# Recognition of YabP by a nanobody

A protein surface that combines strand backbone with exposed nonpolar side chains poses a double problem. Its partner must replace the hydrogen bonds that the backbone makes to water while also fitting the contours of the greasy groups nearby. The site considered here, on the sporulation protein YabP from Bacillota, is of this kind, built from strands, adjoining loops and a helical segment.

The target sequence is: MEEKHINMNHRLVINDRERVSITGVSDVISFDTDIVMVETEMGTLTIKGAELHVNRLNLEKEELELDGQIESLEYNDGARYGSKGSFMSKLFG

The starting binder, a nanobody (VHH), is: QLQLVESGGGLVQAGGSMRLSCAASRNIGFYVVGWHRQAPGKQRELVAKIIVDDTSYADSVKGRFTISRDNTKNTVYLQMNSLKVEDTAVYYCAAARTGTGATYWGQGTQVTVSS

Predicted structure:
């Protein structure tokens, strides 16, 4: 089992409904122009919108930045899409 | 369909450097791209990957290899420095769309490191 860094906080900051900064990101499940899905300790976070663009990703620091037209943000506690079944883990993991 | 073509392989002396290129037939900005290698008699192993600007490396190449991408040219690079004989392998470029997209592989390029 990989050693886990003690994550102080998951934080999500939205500026002007256009720029999103996220900490506590443990994996990226999907990113495209209308949807960004990430794994966090608070659950899977799905961000929907238009013209979404992930500008920065650092999984070691668990940080992600994106911009675009933000429409909705939703946490899902039930299923963890990225932890074991992600295509990235199977192919590039 | 996405097509990937590797280039830049060949013969190099140990301690030398070489840059591999993976040219894509279309924009790969939403793809995870990685370099794998397969030495004779060995299993294919991931060497490096890049997603957005996040990069990661196999322990055997960390500090010597650098993956990068230029999305304006639809190209991913592997800069290989301080080459060792054990780096001899066929190097493959692979790309997959995030989510449940299909995975694409290039044909491979031979890298041979002589002592």
């Amino acid at each position: 089992m990989e050693e886990k860094h003690i994550n102080m906080n998951h934080r999500l900051v939205i500026n002007d409904r256009e720029r999103v900064s996220i900490t506590g990101v443990s994996d990226v499940i999907s990113f495209d122009t209308d949807i960004v899905m990430v794994e966090t300790e608070m659950g899977t976070l799905t961000i929907k919108g238009a013209e979404l663009h992930v500008n920065r990703l650092n999984l070691e620091k668990e940080e992600l930045e994106l911009d675009g037209q933000i429409e909705s943000l939703e946490y899902n506690d039930g299923a963890r899409y990225g932890s074991k079944g992600s295509f990235m883990s199977k192919l590039f993991g | 369909q996405l097509q990937l073509v590797e280039s830049g392989g060949g013969l190099v002396q140990a301690g030398g450097s070489m840059r591999l290129s993976c040219a894509a037939s279309r924009n790969i900005g939403f793809y995870v791209v990685g370099w794998h290698r397969q030495a004779p008699g060995k299993q294919r192993e991931l060497v490096a990957k890049i997603i957005v600007d996040d990069t990661s490396y196999a322990d055997s190449v960390k500090g010597r290899f650098t993956i990068s991408r230029d999305n304006t040219k639809n190209t991913v690079y592997l800069q290989m420095n301080s080459l060792k004989v054990e780096d001899t392998a066929v190097y493959y470029c692979a790309a997959a769309r995030t989510g449940t997209g299909a995975t694409y592989w290039g044909q491979g390029t031979q890298v041979t490191v002589s002592s």

All structures and binding effects described here are computed, and none is an experimental result. Residues are numbered sequentially along each chain, without an antibody numbering scheme, and CDR1 to CDR3 are the binder's variable loops. Each variant is made from, and compared with, the best design so far, called the incumbent.

## D53T

Binder D53, in CDR2, rests against target R56 and hydrogen-bonds to the backbone of target L57. The D53T variant is predicted to bind more tightly than the starting design and becomes the incumbent.

Threonine keeps the hydrogen bond but gives up the R56 contact, and binder V32 loses touch with target F87. The backbone bond may matter more than a negative charge here, although the contacts do not explain the gain.

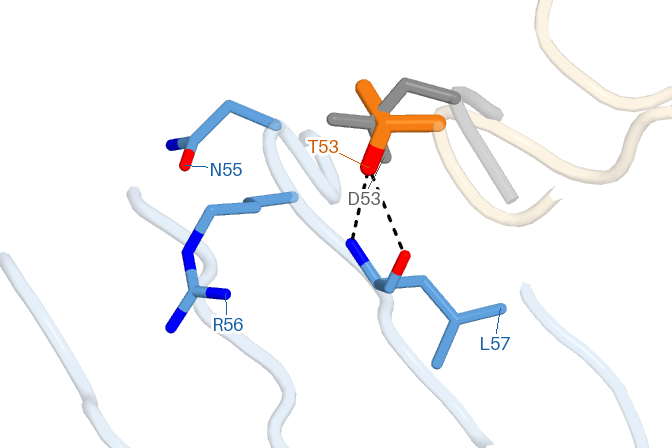
D53T beside target N55, R56 and L57, with the old side chain gray, the new one orange and target residues blue. Only one of the repeated predictions is pictured each time, with dashes for its possible hydrogen bonds; the text follows the consensus of the predictions, so the two can differ.

## V52N

Binder V52, also in CDR2, nestles among target F31, V54, R56 and L57. Following V52N, the modelled complex is far less stable, and no reliable binding geometry emerges. Asparagine is close to valine in size, so the likely cost is burying a polar amide in largely nonpolar surroundings.

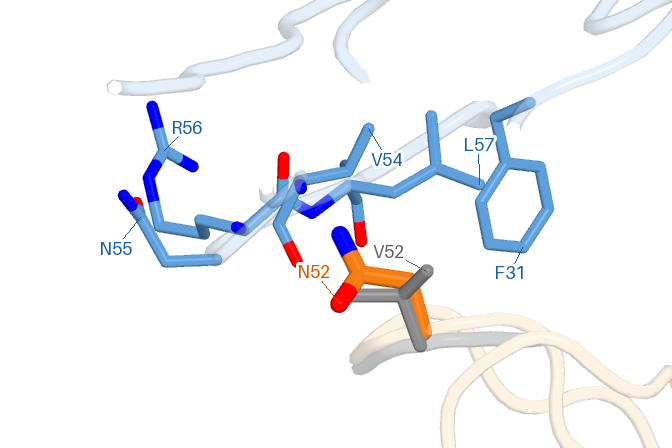
V52N, overlaid on the incumbent's pose, with target F31, V54, R56 and L57.

## V32W

In CDR1, binder V32 touches target M88 and F92. There is reason to expect that V32W weakens binding. Tryptophan loses those contacts and only grazes target V28 and L59, which suggests that its ring cannot fit where valine sits.

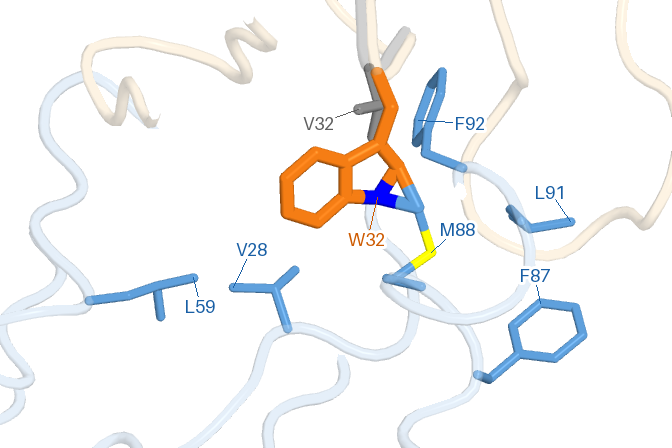
V32W with target V28, L59, M88 and F92.

## G34P/D54G

Binder G34, in CDR1, lies just within reach of target F92. Binder D54, in CDR2, pairs backbone to backbone with target L57, lies against L57 and L59, and hydrogen-bonds to the L59 backbone. The G34P/D54G variant is predicted to bind far less tightly than the incumbent.

Its placement is uncertain. Proline restricts the chain and glycine loosens it, so either mutation could disturb the binding surface.

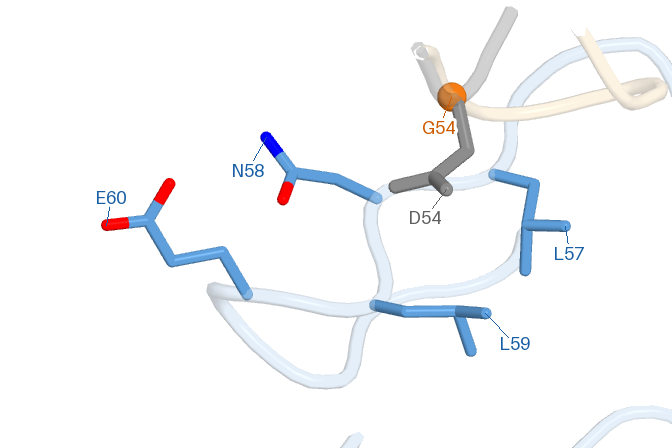
D54G, overlaid on the incumbent's pose, with target L57, N58 and L59.

## D54V

Valine now replaces binder D54 alone, altering the residue that meets target L57 and L59. Following D54V, the computed complex is far less stable and has no well-defined arrangement. The neighboring leucines might seem to invite a hydrocarbon, but valine's side chain cannot accept a hydrogen bond, and losing the link to the L59 backbone is a plausible cause.

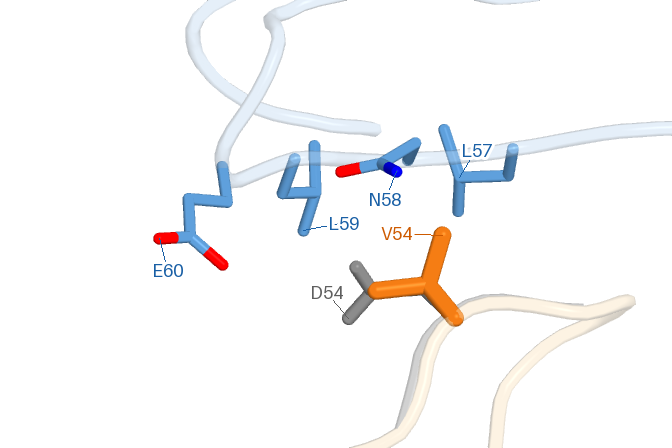
D54V, overlaid on the incumbent's pose, with target L57, N58 and L59.

## V32W/T53H

This pair changes binder V32, which contacts target M88 and F92, and binder T53, which bonds to the target L57 backbone. V32W/T53H is expected to make binding much weaker.

The variant cannot be placed with confidence. Since V32W alone carries a smaller penalty, histidine probably adds to the damage, perhaps through its bulk.

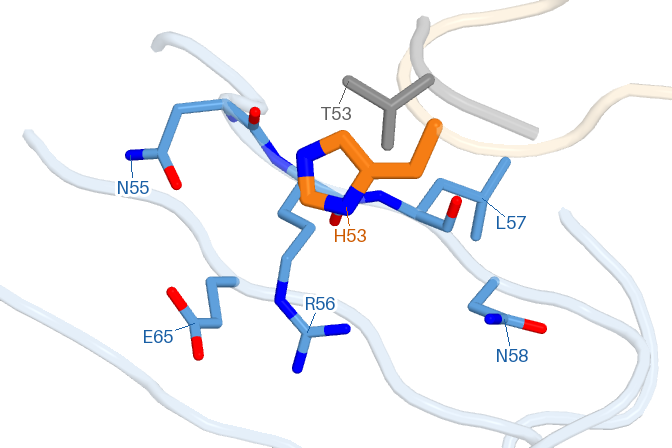
T53H, overlaid on the incumbent's pose, with target R56, L57 and N58.

## D54L

Leucine is close in shape to binder D54, the partner of target L57 and L59. The D54L variant is predicted to bind far less tightly than the incumbent, with no dependable structure for the complex. As with valine, the result suggests that nonpolar bulk cannot stand in for aspartate's hydrogen bonding.

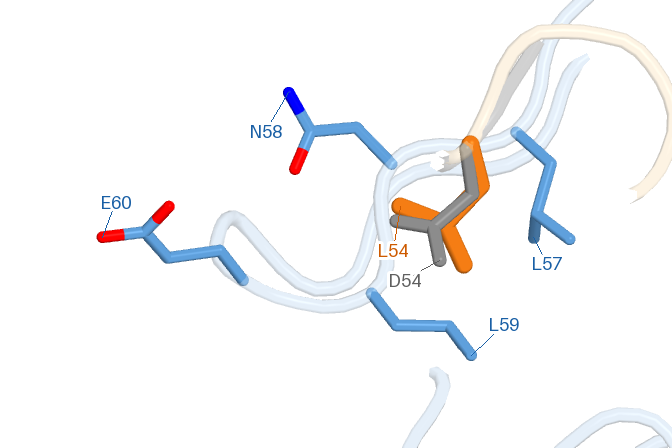
D54L, overlaid on the incumbent's pose, with target L57, N58 and L59.

## I51L

In the incumbent, I51 of CDR2 sits against target F31 and L57. Following I51L, the modelled complex is more stable, and the mutation is carried forward with D53T.

Leucine retains these contacts and also reaches target M88, while binder A94 comes to touch target F92. The two side chains are isomers, so the benefit probably comes from shape: moving the branch outward seems to fit the space between the target's strands and helix.

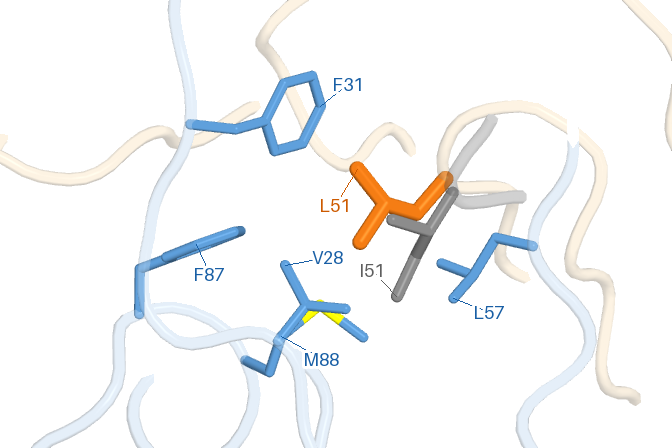
I51L with target F31, L57 and M88.

## V52K

Lysine is placed where binder V52 meets target F31, V54, R56 and L57. There is reason to expect that V52K makes binding much weaker. No convincing pose is found, but a long, positive side chain would plausibly be ill suited to a nonpolar patch bordered by arginine.

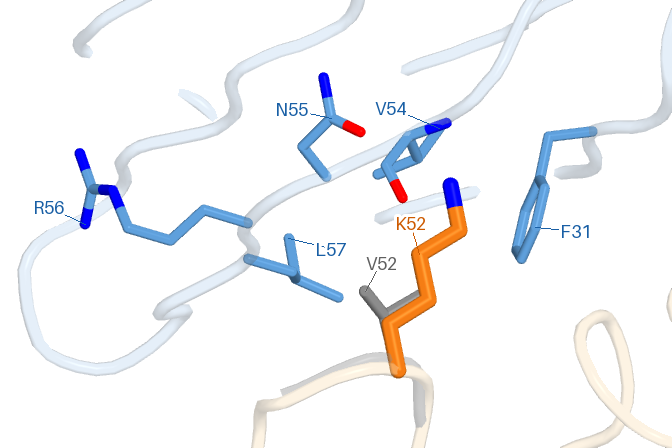
V52K, overlaid on the incumbent's pose, with target F31, V54, R56 and L57.

## T53M

Binder T53 contributes a hydrogen bond to the backbone of target L57. The T53M variant is predicted to bind far less tightly than the incumbent, and its contacts are unresolved. Aspartate and threonine both offer an oxygen on a short side chain, a feature that methionine lacks and that this position appears to need.

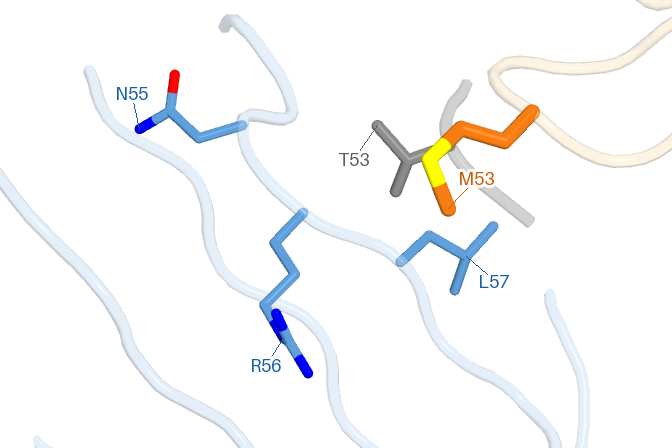
T53M with target N55, R56 and L57.

## T53V/D54Y

Binder T53 and D54 together engage the target backbone at L57 and L59. Following T53V/D54Y, the computed complex is far less stable, without a trustworthy geometry. Valine preserves threonine's shape but removes its hydroxyl, and tyrosine puts a large ring in place of a carboxylate. Either change could be responsible.

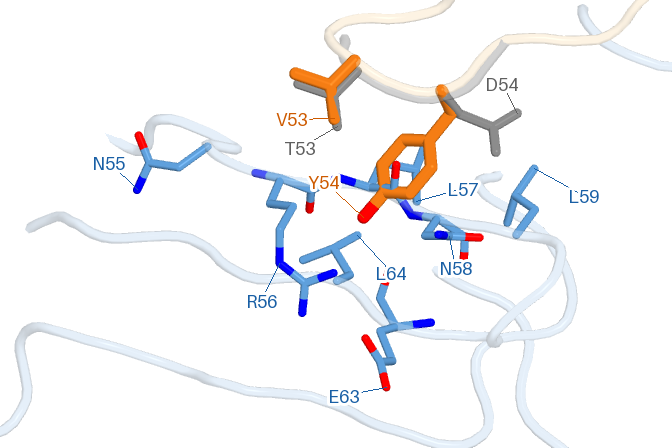
T53V/D54Y, overlaid on the incumbent's pose, with target R56, L57, N58 and L59.

## D54S/T103I

Binder D54 adjoins target L57 and L59, while binder T103, in CDR3, touches target L91. D54S/T103I is expected to weaken binding greatly.

The binding mode is left in doubt. Serine may be too short, or lack the charge, to replace aspartate, but its effect cannot be separated from that of T103I.

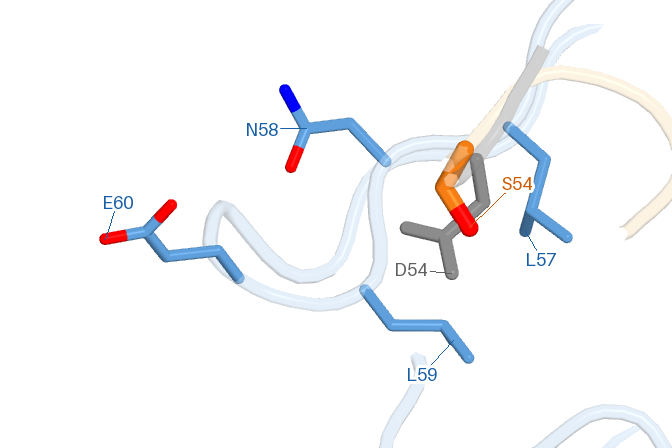
D54S, overlaid on the incumbent's pose, with target L57, N58 and L59.

## V52L/D54L

Leucines replace binder V52, beside target F31, V54, R56 and L57, and binder D54, beside target L57 and L59. The V52L/D54L variant is predicted to bind far less tightly than the incumbent and has no clear pose. D54L alone is already very costly, so little can be inferred about leucine at position 52.

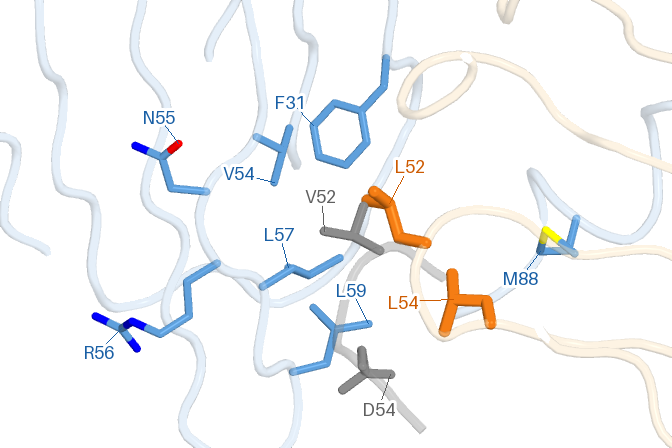
V52L/D54L with target F31, V54, R56, L57 and L59.

## T98I

In CDR3, binder T98 lies against target S30 and F87. Following T98I, the modelled complex is about equally stable, and the incumbent keeps threonine.

Isoleucine instead contacts target V28, I29 and F31. Binder V32 gains a contact with target L91 as binder T103 loses it, and binder K49 shifts its hydrogen bonding from the target backbone at F92 to M88 and L91. The gains and losses apparently cancel.

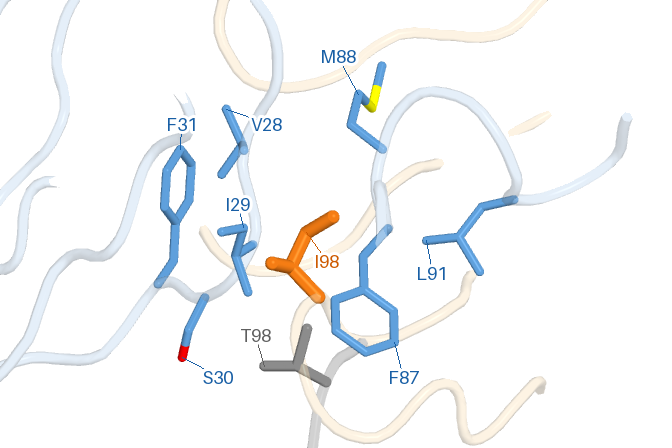
T98I with target V28, I29, S30, F31 and F87.

## F30G/V32A

Binder F30, in CDR1, covers target F31, D32 and T33, and in the present incumbent V32 meets target F87, M88 and F92. There is reason to expect that F30G/V32A makes binding weaker.

Glycine only brushes target F31, and alanine scarcely reaches target L91. Binder K49 also loses its bond to the target F92 backbone, and binder T103 its contact with L91. Reduced packing is the likely cause, though each mutation's share is unknown.

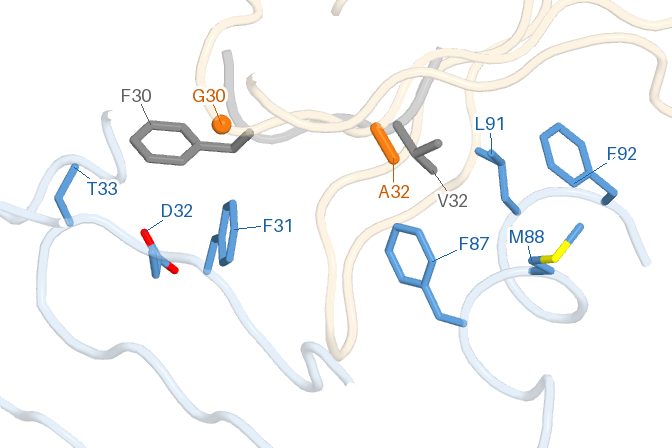
F30G/V32A with target F31, D32, T33, F87, M88, L91 and F92.

## G34Y

Binder G34 has no side chain and makes only glancing contact with target F92. The G34Y variant is predicted to bind far less tightly than the incumbent. Aromatic rings can pack well together, but no credible complex results here, probably because tyrosine needs more room than is available.

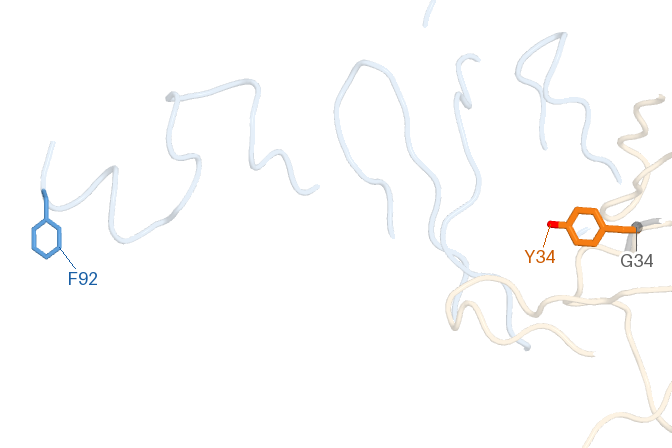
G34Y with target F92.

## G34W

Tryptophan takes the place of the same binder glycine, next to target F92. Following G34W, the computed complex is far less stable and its geometry uncertain. The agreement with tyrosine supports a size limit at this position.

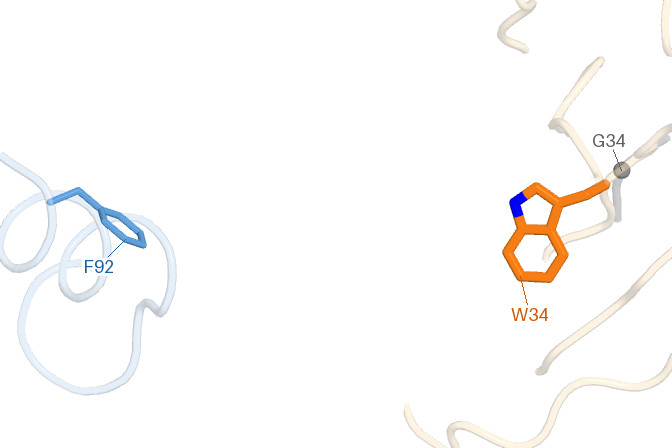
G34W with target F92.

## F30M/G34T

This variant alters binder F30, which spans target F31, D32 and T33, and binder G34, at the fringe of target F92. F30M/G34T is expected to make binding weaker.

Methionine keeps target F31 and D32 but loses T33, while threonine makes fuller contact with F92. Binder V32 and A96 gain target L91, and binder A94 loses F92. Binder K49 trades its bond to the F92 backbone for contact with target M88. Removing the aromatic ring may outweigh the added packing, but threonine could also contribute to the loss.

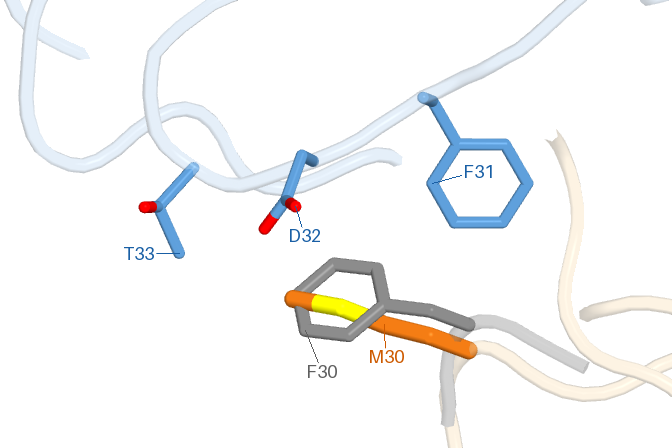
F30M with target F31, D32 and T33.

## G34S/A96V

Binder G34 skims target F92, and binder A96, in CDR3, rests on that same residue. The G34S/A96V variant is predicted to bind far more tightly than the incumbent, and both mutations are kept.

Serine sits against target F92, and valine reaches F87, L91 and F92. Binder V32 exchanges target F92 for L91, binder K49 leaves F92 to bond with the target M88 backbone, and binder R97 gains a hydrogen bond to the target F31 backbone. Modest increases in size probably fill space around the target's helix and following loop without crowding it. Neither mutation is tested alone, so the credit belongs to the pair.

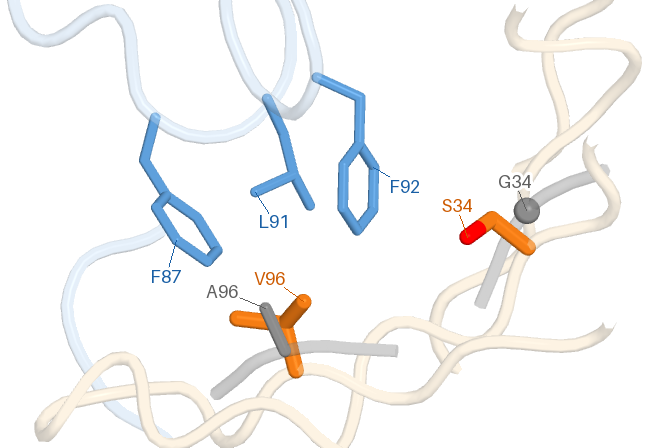
G34S/A96V with target F87, L91 and F92.

## The resulting design

The best design overall carries G34S/I51L/D53T/A96V. It is predicted to bind far better than the starting nanobody, and its interface is modelled with confidence.

Its sequence is: QLQLVESGGGLVQAGGSMRLSCAASRNIGFYVVSWHRQAPGKQRELVAKILVTDTSYADSVKGRFTISRDNTKNTVYLQMNSLKVEDTAVYYCAAVRTGTGATYWGQGTQVTVSS

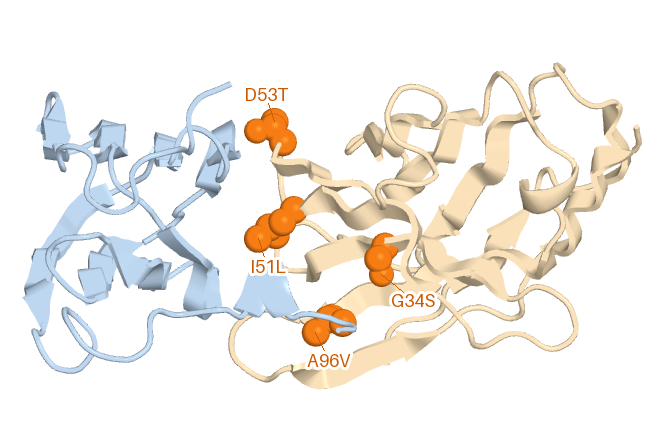
The whole final complex, with the target pale blue, the binder pale orange and side chains that differ from the start as orange spheres.

## What YabP asks of a binder

Along the target strand around L57, the predictions favor a CDR2 that is first nonpolar and then polar. Binder L51 and V52 pack against target F31 and L57, with leucine extending to M88. Binder T53 and D54 then supply short, oxygen-bearing side chains and hydrogen-bond to the target backbone at L57 and L59.

Around target F87, M88, L91 and F92, the predictions favor compact side chains: valine at binder position 32, and serine at 34 together with valine at 96. Binder framework residues H36, L46 and W105 complete the surroundings of F92. At target F31 and D32, the favored design keeps the ring of binder F30 and a salt bridge from binder R97, while position 98 accepts threonine or isoleucine.

The changes to avoid, on these predictions, are polar or charged residues at binder position 52, a long nonpolar residue at 53, hydrocarbon in place of aspartate at 54, large rings at 32 or 34, and trimming 30 and 32 together. Added hydrophobic surface appears to help only where it fits and leaves the hydrogen bonds to the target's L57 and L59 backbone intact.